# A nanobody against a molybdopterin synthase sulfur carrier

The target is the sulfur carrier subunit of molybdopterin synthase from Saccharibacter, and the binder is a nanobody of 125 residues.

Target sequence: MMRITLEYFAQLRDLAGCTREERDIDAISLGTLYEQVRRDYQFPLERDQLRVAVNDAFASWDEAPHEGDMVVFIPPVTGG

Starting nanobody: QVQLVESGGGLVQAGGSLRLSCAASGRTLVLYVVGWFRQAPGKEREFVAAIDLVYENTYYADSVKGRFTISRDNAKNTVYLQMNSLKPEDTAVYYCAAYRYDRPDSADESNYDYWGQGTQVTVSS

Predicted starting complex, target first:
């Protein structure tokens, strides 16, 4: 188990009902983690519709987070 | 906390070019929107251009489309505004601003949390 912080932007923040939360997780990929939170909050977006960042750096879905990491799932936001 | 410092302003003849820089410190701009606004004497501050640094979408005011280009250099934590075909009407103080990528309207200055001090651009005829 490791403890991470999740941050939610835009529609994901609205659906999760929080900007940030902490979770204890097993050693899993960012992709597996996203699917767990997607189920929990019924997010409508697939992984290929958003980006993931760890500690303010873009990451691949195949990477695994580490103890204390900040993980952000970033949907596109219409600007302009 | 993000601190923004503009540079690259100056005096230029109409038809000339300038490149403005917005250097950030405190945090990387990777998850931010960076915008440029300008204010001429006696006028309200107006939107010029913006880039979201997550998906790299760019936005321009109609008055500058085709003449100005916004870009970034993540290694230097810096955003640029290339201003070509400058006109006297472009004369203003130019401000760099930023906010975290969580709101859609990058032309709305009220969305911007961090602001630089401004750099003067003067275009002579």
């Amino acid at each position: 188990m490791m403890r991470i912080t999740l941050e939610y932007f835009a529609q994901l923040r609205d659906l999760a009902g929080c900007t940030r939360e902490e979770r204890d997780i097993d050693a899993i990929s960012l992709g597996t983690l996203y699917e767990q939170v997607r189920r929990d909050y019924q997010f409508p977006l697939e992984r290929d519709q958003l980006r993931v960042a760890v500690n303010d750096a873009f990451a691949s879905w195949d990477e695994a987070p580490h103890e204390g990491d900040m993980v952000v799932f970033i949907p596109p936001v219409t600007g302009g | 906390q993000v601190q923004l410092v503009e540079s690259g302003g100056g005096l230029v003849q109409a038809g000339g070019s300038l490149r403005l820089s917005c250097a950030a410190s405190g945090r990387t701009l990777v998850l931010y929107v960076v915008g440029w606004f300008r204010q001429a004497p006696g006028k309200e501050r107006e939107f010029v251009a913006a880039i979201d640094l997550v998906y790299e979408n760019t936005y321009y005011a109609d008055s500058v489309k085709g003449r100005f280009t916004i870009s970034r250099d993540n290694a230097k934590n810096t955003v640029y505004l290339q201003m070509n075909s400058l006109k006297p009407e472009d004369t203003a103080v130019y401000y760099c601003a930023a906010y975290r990528y969580d709101r859609p309207d990058s032309a709305d200055e009220s969305n911007y949390d961090y602001w630089g001090q401004g750099t003067q651009v003067t275009v002579s005829s």

The site spans a hydrophobic patch (Phe9, Ala53, Phe58, Val72, Ile74), nearby charged residues (Glu7, Arg13, Asp14, Arg51, Asp56) and the tail from Pro75 to Gly80. Numbering runs sequentially along each chain, with no antibody scheme.

All structures and binding changes here come from a model's predictions, and none is measured. Each step alters the baseline, the best design so far, and substitutions always refer to the nanobody.

## The hydrophobic patch and the tail

Step 1 combines p.Leu31Phe and p.Tyr59Phe. In CDR1, Leu31 rests on target Phe9, Ala53, Phe58 and Val72, while Tyr59 in CDR2 lies against Gly79 and Gly80. The pair is predicted to make the nanobody bind worse, and the baseline stands. The variant has no reliable pose, so crowding by a ring at position 31 is only a possibility.

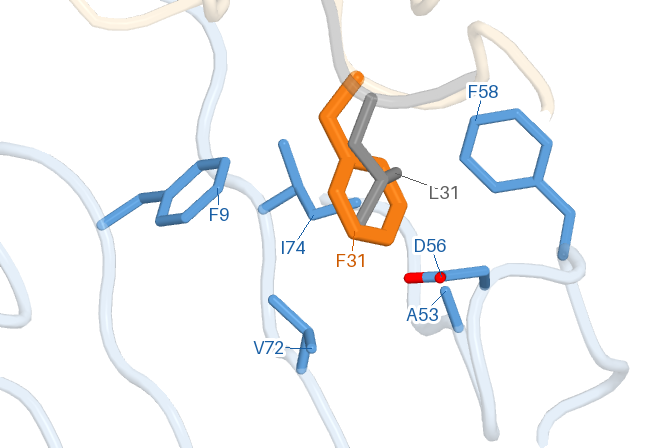
The p.Leu31Phe site, with the old side chain gray, the new one orange, and target residues including Phe9, Phe58 and Val72 blue. Dashes in these pictures mark polar contacts in a single prediction; the description keeps to bonds found in a majority of the models.

Step 2, p.Pro104Asn, replaces a CDR3 proline that leans on target Val77. The variant probably binds better, by prediction, and becomes the baseline. Asn104 only grazes Gly79 and Gly80, but the binder's Leu31 reaches Ile74, Arg103 meets Ala10, and Tyr101 trades contact with Pro76 for a hydrogen bond to the Pro75 backbone. Removing proline's constraint may let the loop settle differently.

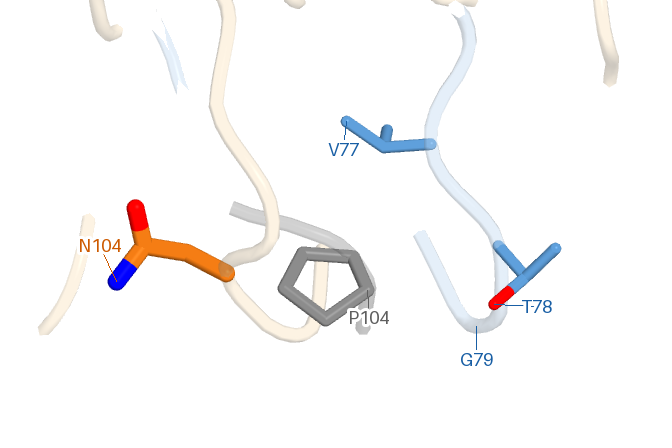
p.Pro104Asn beside target Val77, Thr78 and Gly79.

## The charged rim and the start of the tail

Step 3 pairs p.Arg100Ile with p.Arg103Glu in CDR3. Arg100 forms salt bridges with target Glu7 and Asp56 and touches Phe9; Arg103 pairs with Asp14, touches Ala10 and Val77, and lies near the like-charged Arg13. The predicted result is much weaker binding, so neither is kept. Ile100 retains only Phe9, Glu103 only Val77, and binder Asp102 loses its salt bridge to Arg13. The loss of charge pairing is the likely cause.

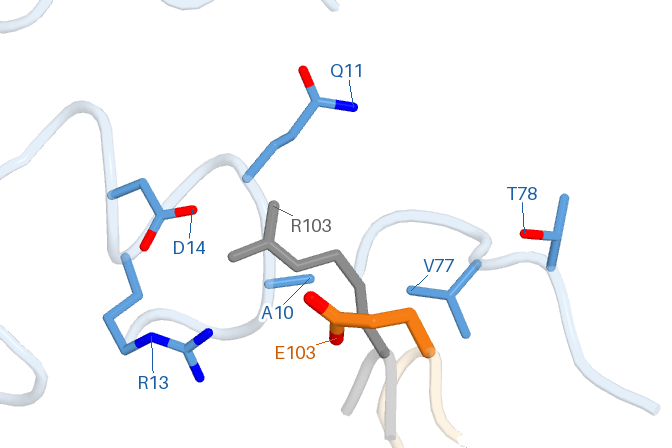
p.Arg103Glu near target Arg13, Asp14 and Val77.

Step 4 introduces p.Tyr55Trp and p.Asp102Gly. Tyr55 in CDR2 hydrogen-bonds to the target backbone at Arg51 and Ile74 and nestles against Arg51, Pro75 and Pro76; Asp102 engages Arg13 and the Ala10 backbone. The variant is dropped, with worse binding expected. Trp55 adds contact with Leu50 but bonds to the Pro75 backbone instead, and Gly102 cannot form a salt bridge. Either change could be responsible.

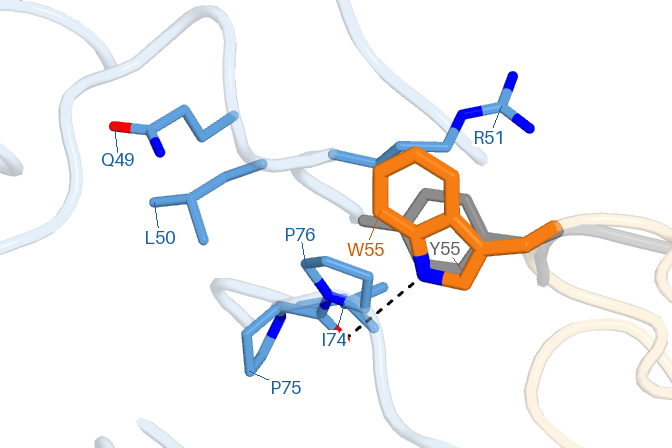
p.Tyr55Trp among target Leu50, Arg51, Ile74, Pro75 and Pro76.

Step 5, p.Tyr55Arg, changes only that tyrosine, with its backbone bonds and proline contacts. By the model's reckoning, the variant is a far weaker binder than the baseline and is discarded. No dependable pose emerges. Arginine lacks the phenol ring and would bring positive charge near target Arg51, both plausible liabilities.

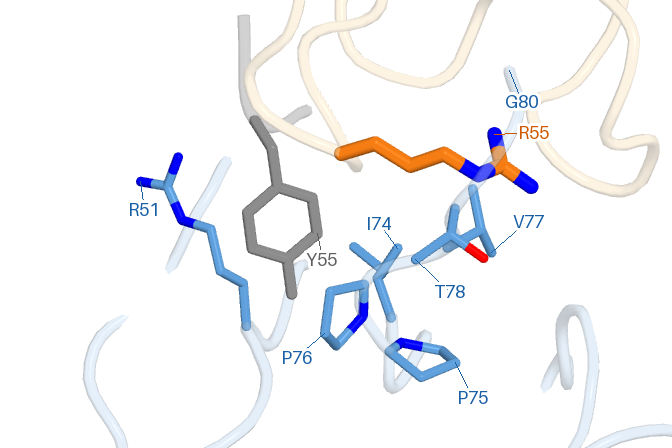
p.Tyr55Arg, laid onto the earlier design's pose, with target Arg51, Ile74, Pro75 and Pro76.

Step 6, p.Ser106Ile, replaces a CDR3 serine that hydrogen-bonds to the backbone of target Gly80. This leaves predicted binding about the same, and the baseline remains. Ile106 makes no lasting contact, suggesting that the bond to the tail's tip contributes little.

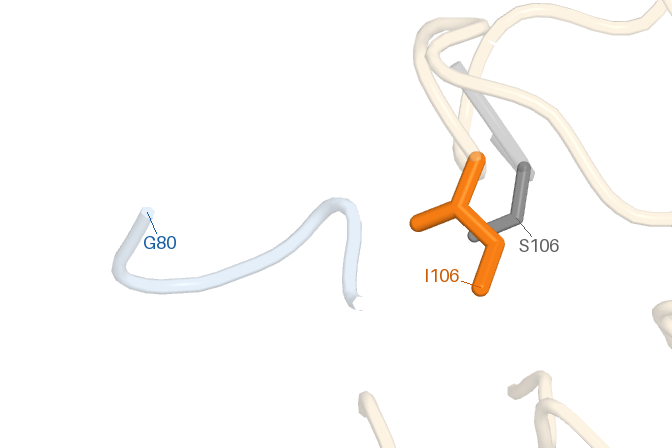
p.Ser106Ile with target Gly80.

Step 7 joins p.Tyr55Arg to p.Arg100Tyr, replacing the tyrosine bonded to target Arg51 and Ile74 and the arginine paired with Glu7 and Asp56. The variant is predicted to bind far worse and is set aside. Its placement is uncertain, and because Arg55 alone is so costly, Tyr100 cannot be judged separately.

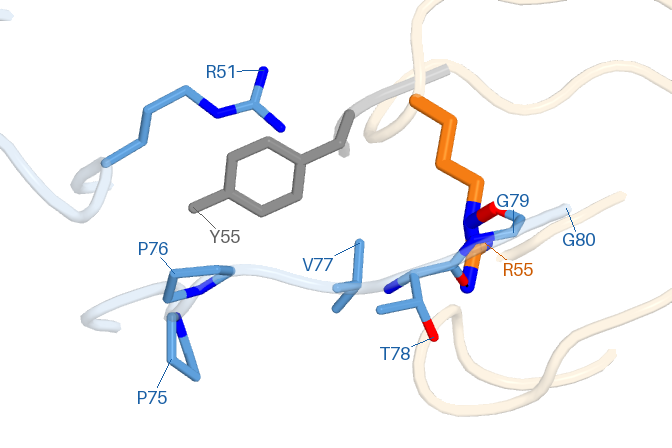
p.Tyr55Arg with target Arg51, Pro75, Pro76 and Val77.

## The tail and the patch beside it

Step 8, p.Ser106Asp, returns to the serine bonded to target Gly80. What it produces in the model is weaker binding, so serine stays. Asp106 rests against Gly79, and binder Leu31 shifts from Ile74 toward Asp56. Isoleucine also gives up the Gly80 bond without penalty, so the added negative charge is a likelier explanation.

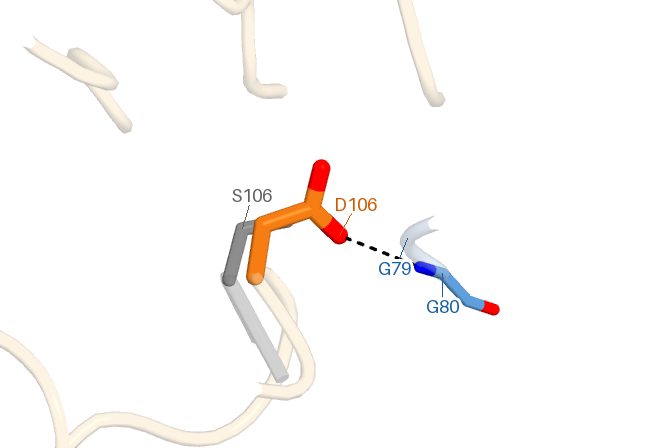
p.Ser106Asp beside target Gly79 and Gly80.

Step 9 combines p.Leu31Tyr and p.Tyr101Ile. Leu31 touches target Phe9, Val72 and Ile74; Tyr101 in CDR3 covers Ile74 and Val77 and hydrogen-bonds to the Pro75 and Val77 backbone. The variant is rejected, its predicted binding much worse. Tyr31 gains Ala53 and Asp56 but leaves Val72, Ile101 keeps no hydrogen bonds, and binder Asp102 parts from Arg13. Lost polar anchoring may outweigh the new packing.

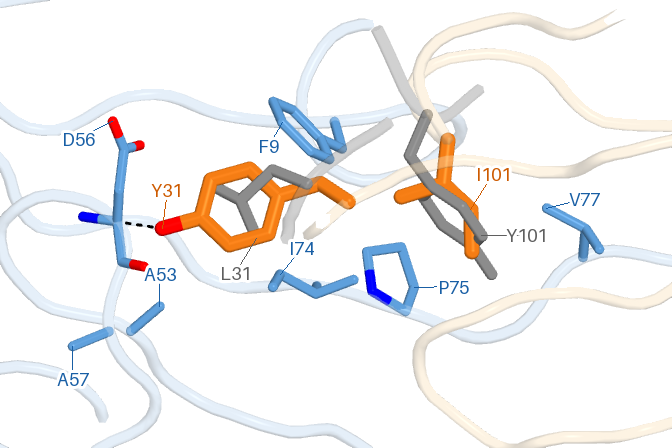
p.Leu31Tyr and p.Tyr101Ile with target Phe9, Asp56, Ile74, Pro75 and Val77.

Step 10, p.Asp105Thr, alters a CDR3 residue that only brushes target Gly79 and Gly80. The model rates the variant about as good as the baseline, which is retained. Thr105 is equally peripheral, and new hydrogen bonds from binder Ser106 to the Gly79 backbone bring no evident benefit, perhaps because a glycine tail is mobile.

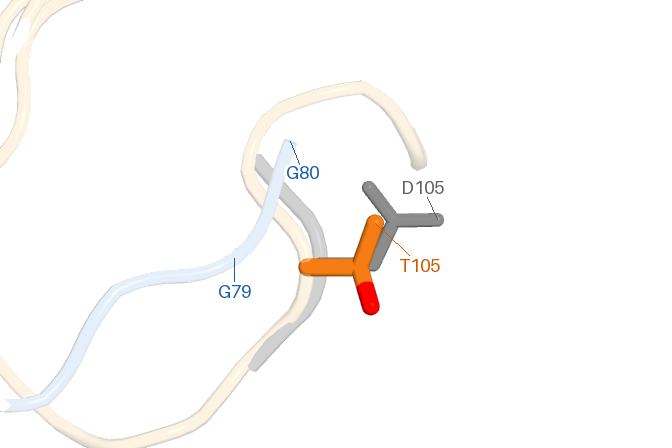
p.Asp105Thr near target Gly79 and Gly80.

## The Asp56 loop and the terminal glycines

Step 11 brings p.Val30Asn in CDR1 and p.Leu53Met in CDR2. Val30 lies on target Phe58, which Leu53 scarcely reaches. Together they improve predicted binding and form the new baseline. Asn30 keeps Phe58 and hydrogen-bonds to the Asp56 backbone, binder Thr28 and Leu31 close against Asp56, and Met53 remains marginal. The new bond is an attractive explanation, although neither substitution is tested alone.

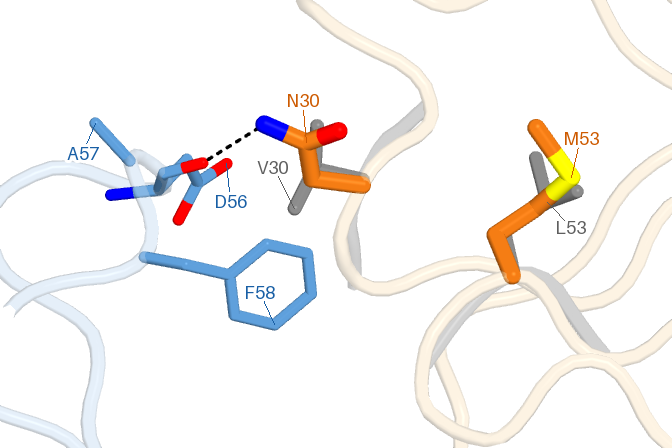
p.Val30Asn and p.Leu53Met with target Asp56, Ala57 and Phe58.

Step 12 pairs p.Tyr59Glu with p.Ala107Leu. Tyr59 touches target Gly79, whereas Ala107 in CDR3 has no stable contact. The variant is expected to bind worse and is not adopted. Neither new side chain holds on to the target, and binder Tyr101 loses its bond to Pro75, hinting at an indirect disturbance of CDR3.

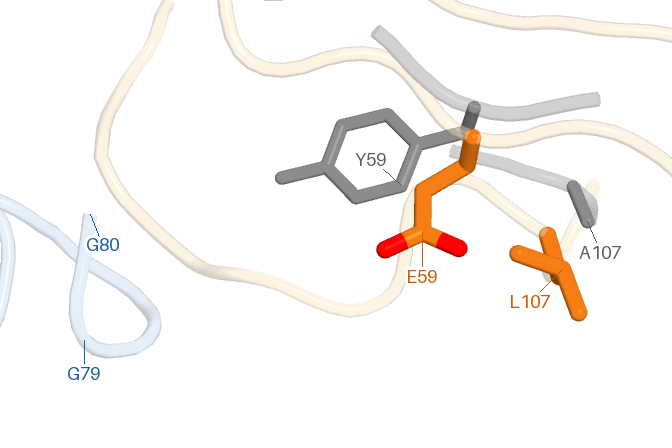
p.Tyr59Glu and p.Ala107Leu with target Gly79 and Gly80.

## The helix around Arg13 and Asp14

Step 13, p.Arg103Gly, removes the side chain that pairs with target Asp14 and touches Ala10 and Val77. The modelled effect is far weaker binding, and the baseline holds. Gly103 merely skims Val77 and Thr78, and binder Asp102 again loses Arg13. A substantial side chain here probably both grips the helix and steadies its neighbor.

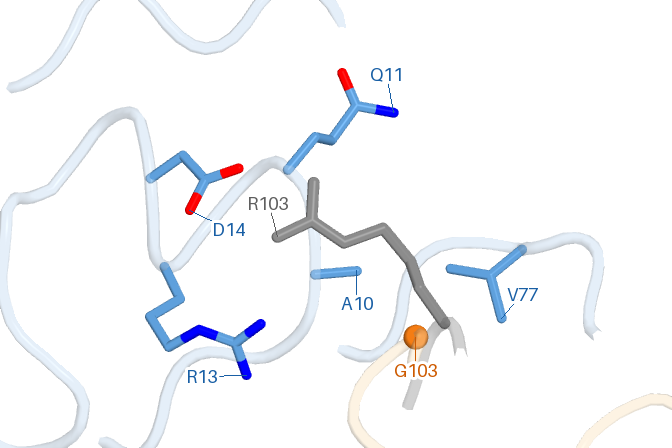
p.Arg103Gly facing target Ala10, Arg13, Asp14 and Val77.

Step 14 combines p.Arg103Tyr with p.Asn104Pro, restoring the original proline. Arg103 pairs with target Asp14 but sits near Arg13, and Asn104 has no persistent contact. The variant is kept as the baseline, with better binding predicted. Tyr103 lies on Ala10 and Gln11 and hydrogen-bonds to Asp14 and the Gln11 backbone, while Pro104 meets Val77 and Thr78. Tyrosine may hold the helix without repelling Arg13. Proline's opposite showing in step 2 suggests that its value depends on its neighbors.

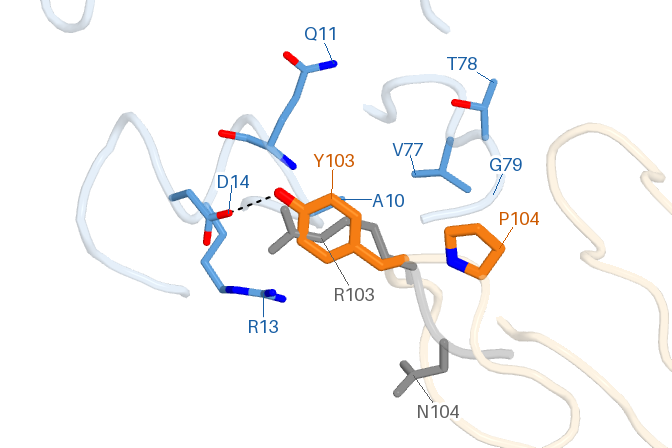
p.Arg103Tyr and p.Asn104Pro with target Ala10, Gln11, Asp14, Val77 and Thr78.

Step 15 introduces p.Tyr101Phe and p.Tyr103Asn. Tyr101 touches target Phe9, Ile74 and Val77 and bonds to the tail backbone; Tyr103 holds Ala10, Gln11 and Asp14. The model finds a much weaker binder, and both tyrosines stay. Phe101 preserves the packing but, lacking the hydroxyl, loses the hydrogen bonds, and Asn103 no longer reaches the helix. Both losses may contribute.

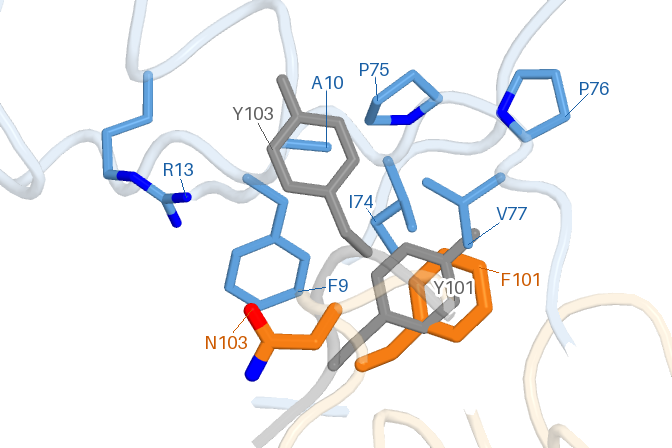
p.Tyr101Phe and p.Tyr103Asn with target Phe9, Ala10, Ile74, Pro75 and Val77.

## The surface around Phe9

Step 16, p.Arg100Leu, replaces the arginine that bridges target Glu7 and Asp56, rests on Phe9 and lies near Arg20. It makes predicted binding far worse and is discarded. Leu100 keeps only Phe9, and binder Leu31 slips off Ala53 and Val72. Hydrophobic contact apparently cannot replace a positive charge between these acids.

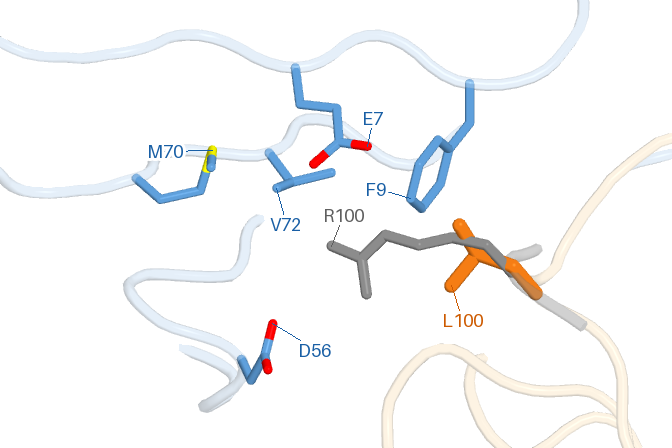
p.Arg100Leu with target Glu7, Phe9 and Asp56.

Step 17, p.Asp102Val, changes the partner of target Arg13 in their salt bridge. The variant is expected to bind much worse, so aspartate stays. Val102 touches Phe9 and Arg13, but binder Leu31 loses Ile74, Tyr101 its Pro75 bond, and Tyr103 Ala10. The charge pair seems to position the surrounding interface.

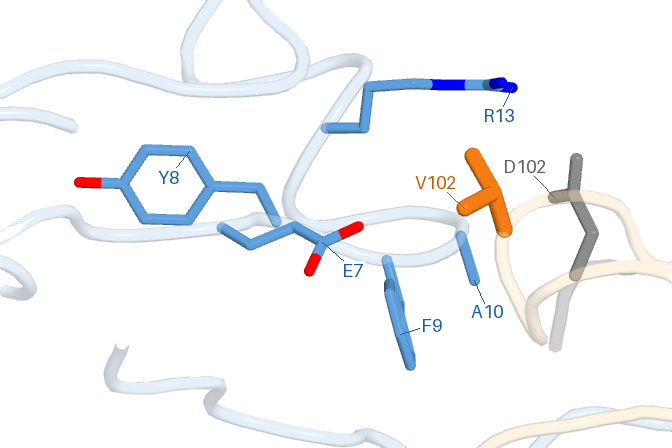
p.Asp102Val beside target Phe9, Ala10 and Arg13.

Step 18, p.Tyr101Trp, enlarges the ring that touches target Phe9, Ile74 and Val77 and bonds to the Pro75 and Val77 backbone. The prediction is far weaker binding, leaving the baseline unchanged. Trp101 adds packing on Pro75 but loses the hydrogen bonds, while binder Val54 leaves Phe58 and Ile74, and Tyr55 loses its bond to Arg51. Like isoleucine and phenylalanine, tryptophan seems unable to stand in for the phenol.

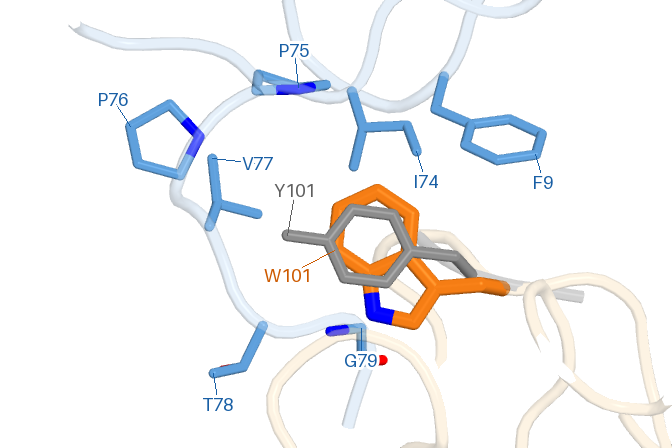
p.Tyr101Trp among target Phe9, Ile74, Pro75 and Val77.

## The whole interface

The best design is that of step 14, which differs from the start by p.Val30Asn, p.Leu53Met and p.Arg103Tyr. Its interface is modelled with confidence, and its predicted binding is far better than the starting nanobody's.

Final nanobody: QVQLVESGGGLVQAGGSLRLSCAASGRTLNLYVVGWFRQAPGKEREFVAAIDMVYENTYYADSVKGRFTISRDNAKNTVYLQMNSLKPEDTAVYYCAAYRYDYPDSADESNYDYWGQGTQVTVSS

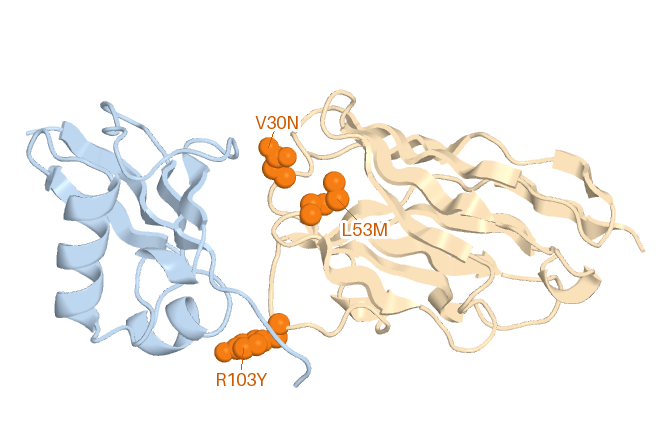
The final complex, with the target pale blue, the binder pale orange and side chains that differ from the start as orange spheres.

The predictions favor a hydrophobic center held by precise polar contacts. On the binder, Leu31 and Val54 cover the target's hydrophobic patch, and tyrosines at 55 and 101 combine packing with hydrogen bonds to exposed backbone. Position 100 suits arginine, facing target Glu7 and Asp56, and position 102 suits aspartate, facing Arg13. Position 103 favors a long side chain able to bond to Asp14, with tyrosine beside Pro104 the best combination tried. Asn30, introduced with Met53, adds a backbone bond at the patch's edge.

The predictions argue against trading these charges or tyrosines for hydrophobic packing, shortening residue 103, or placing arginine at 55 or aspartate at 106. Aromatic rings at 31 also fare poorly, though only alongside other changes. Hydrogen bonds to the target's terminal glycines appear to offer little.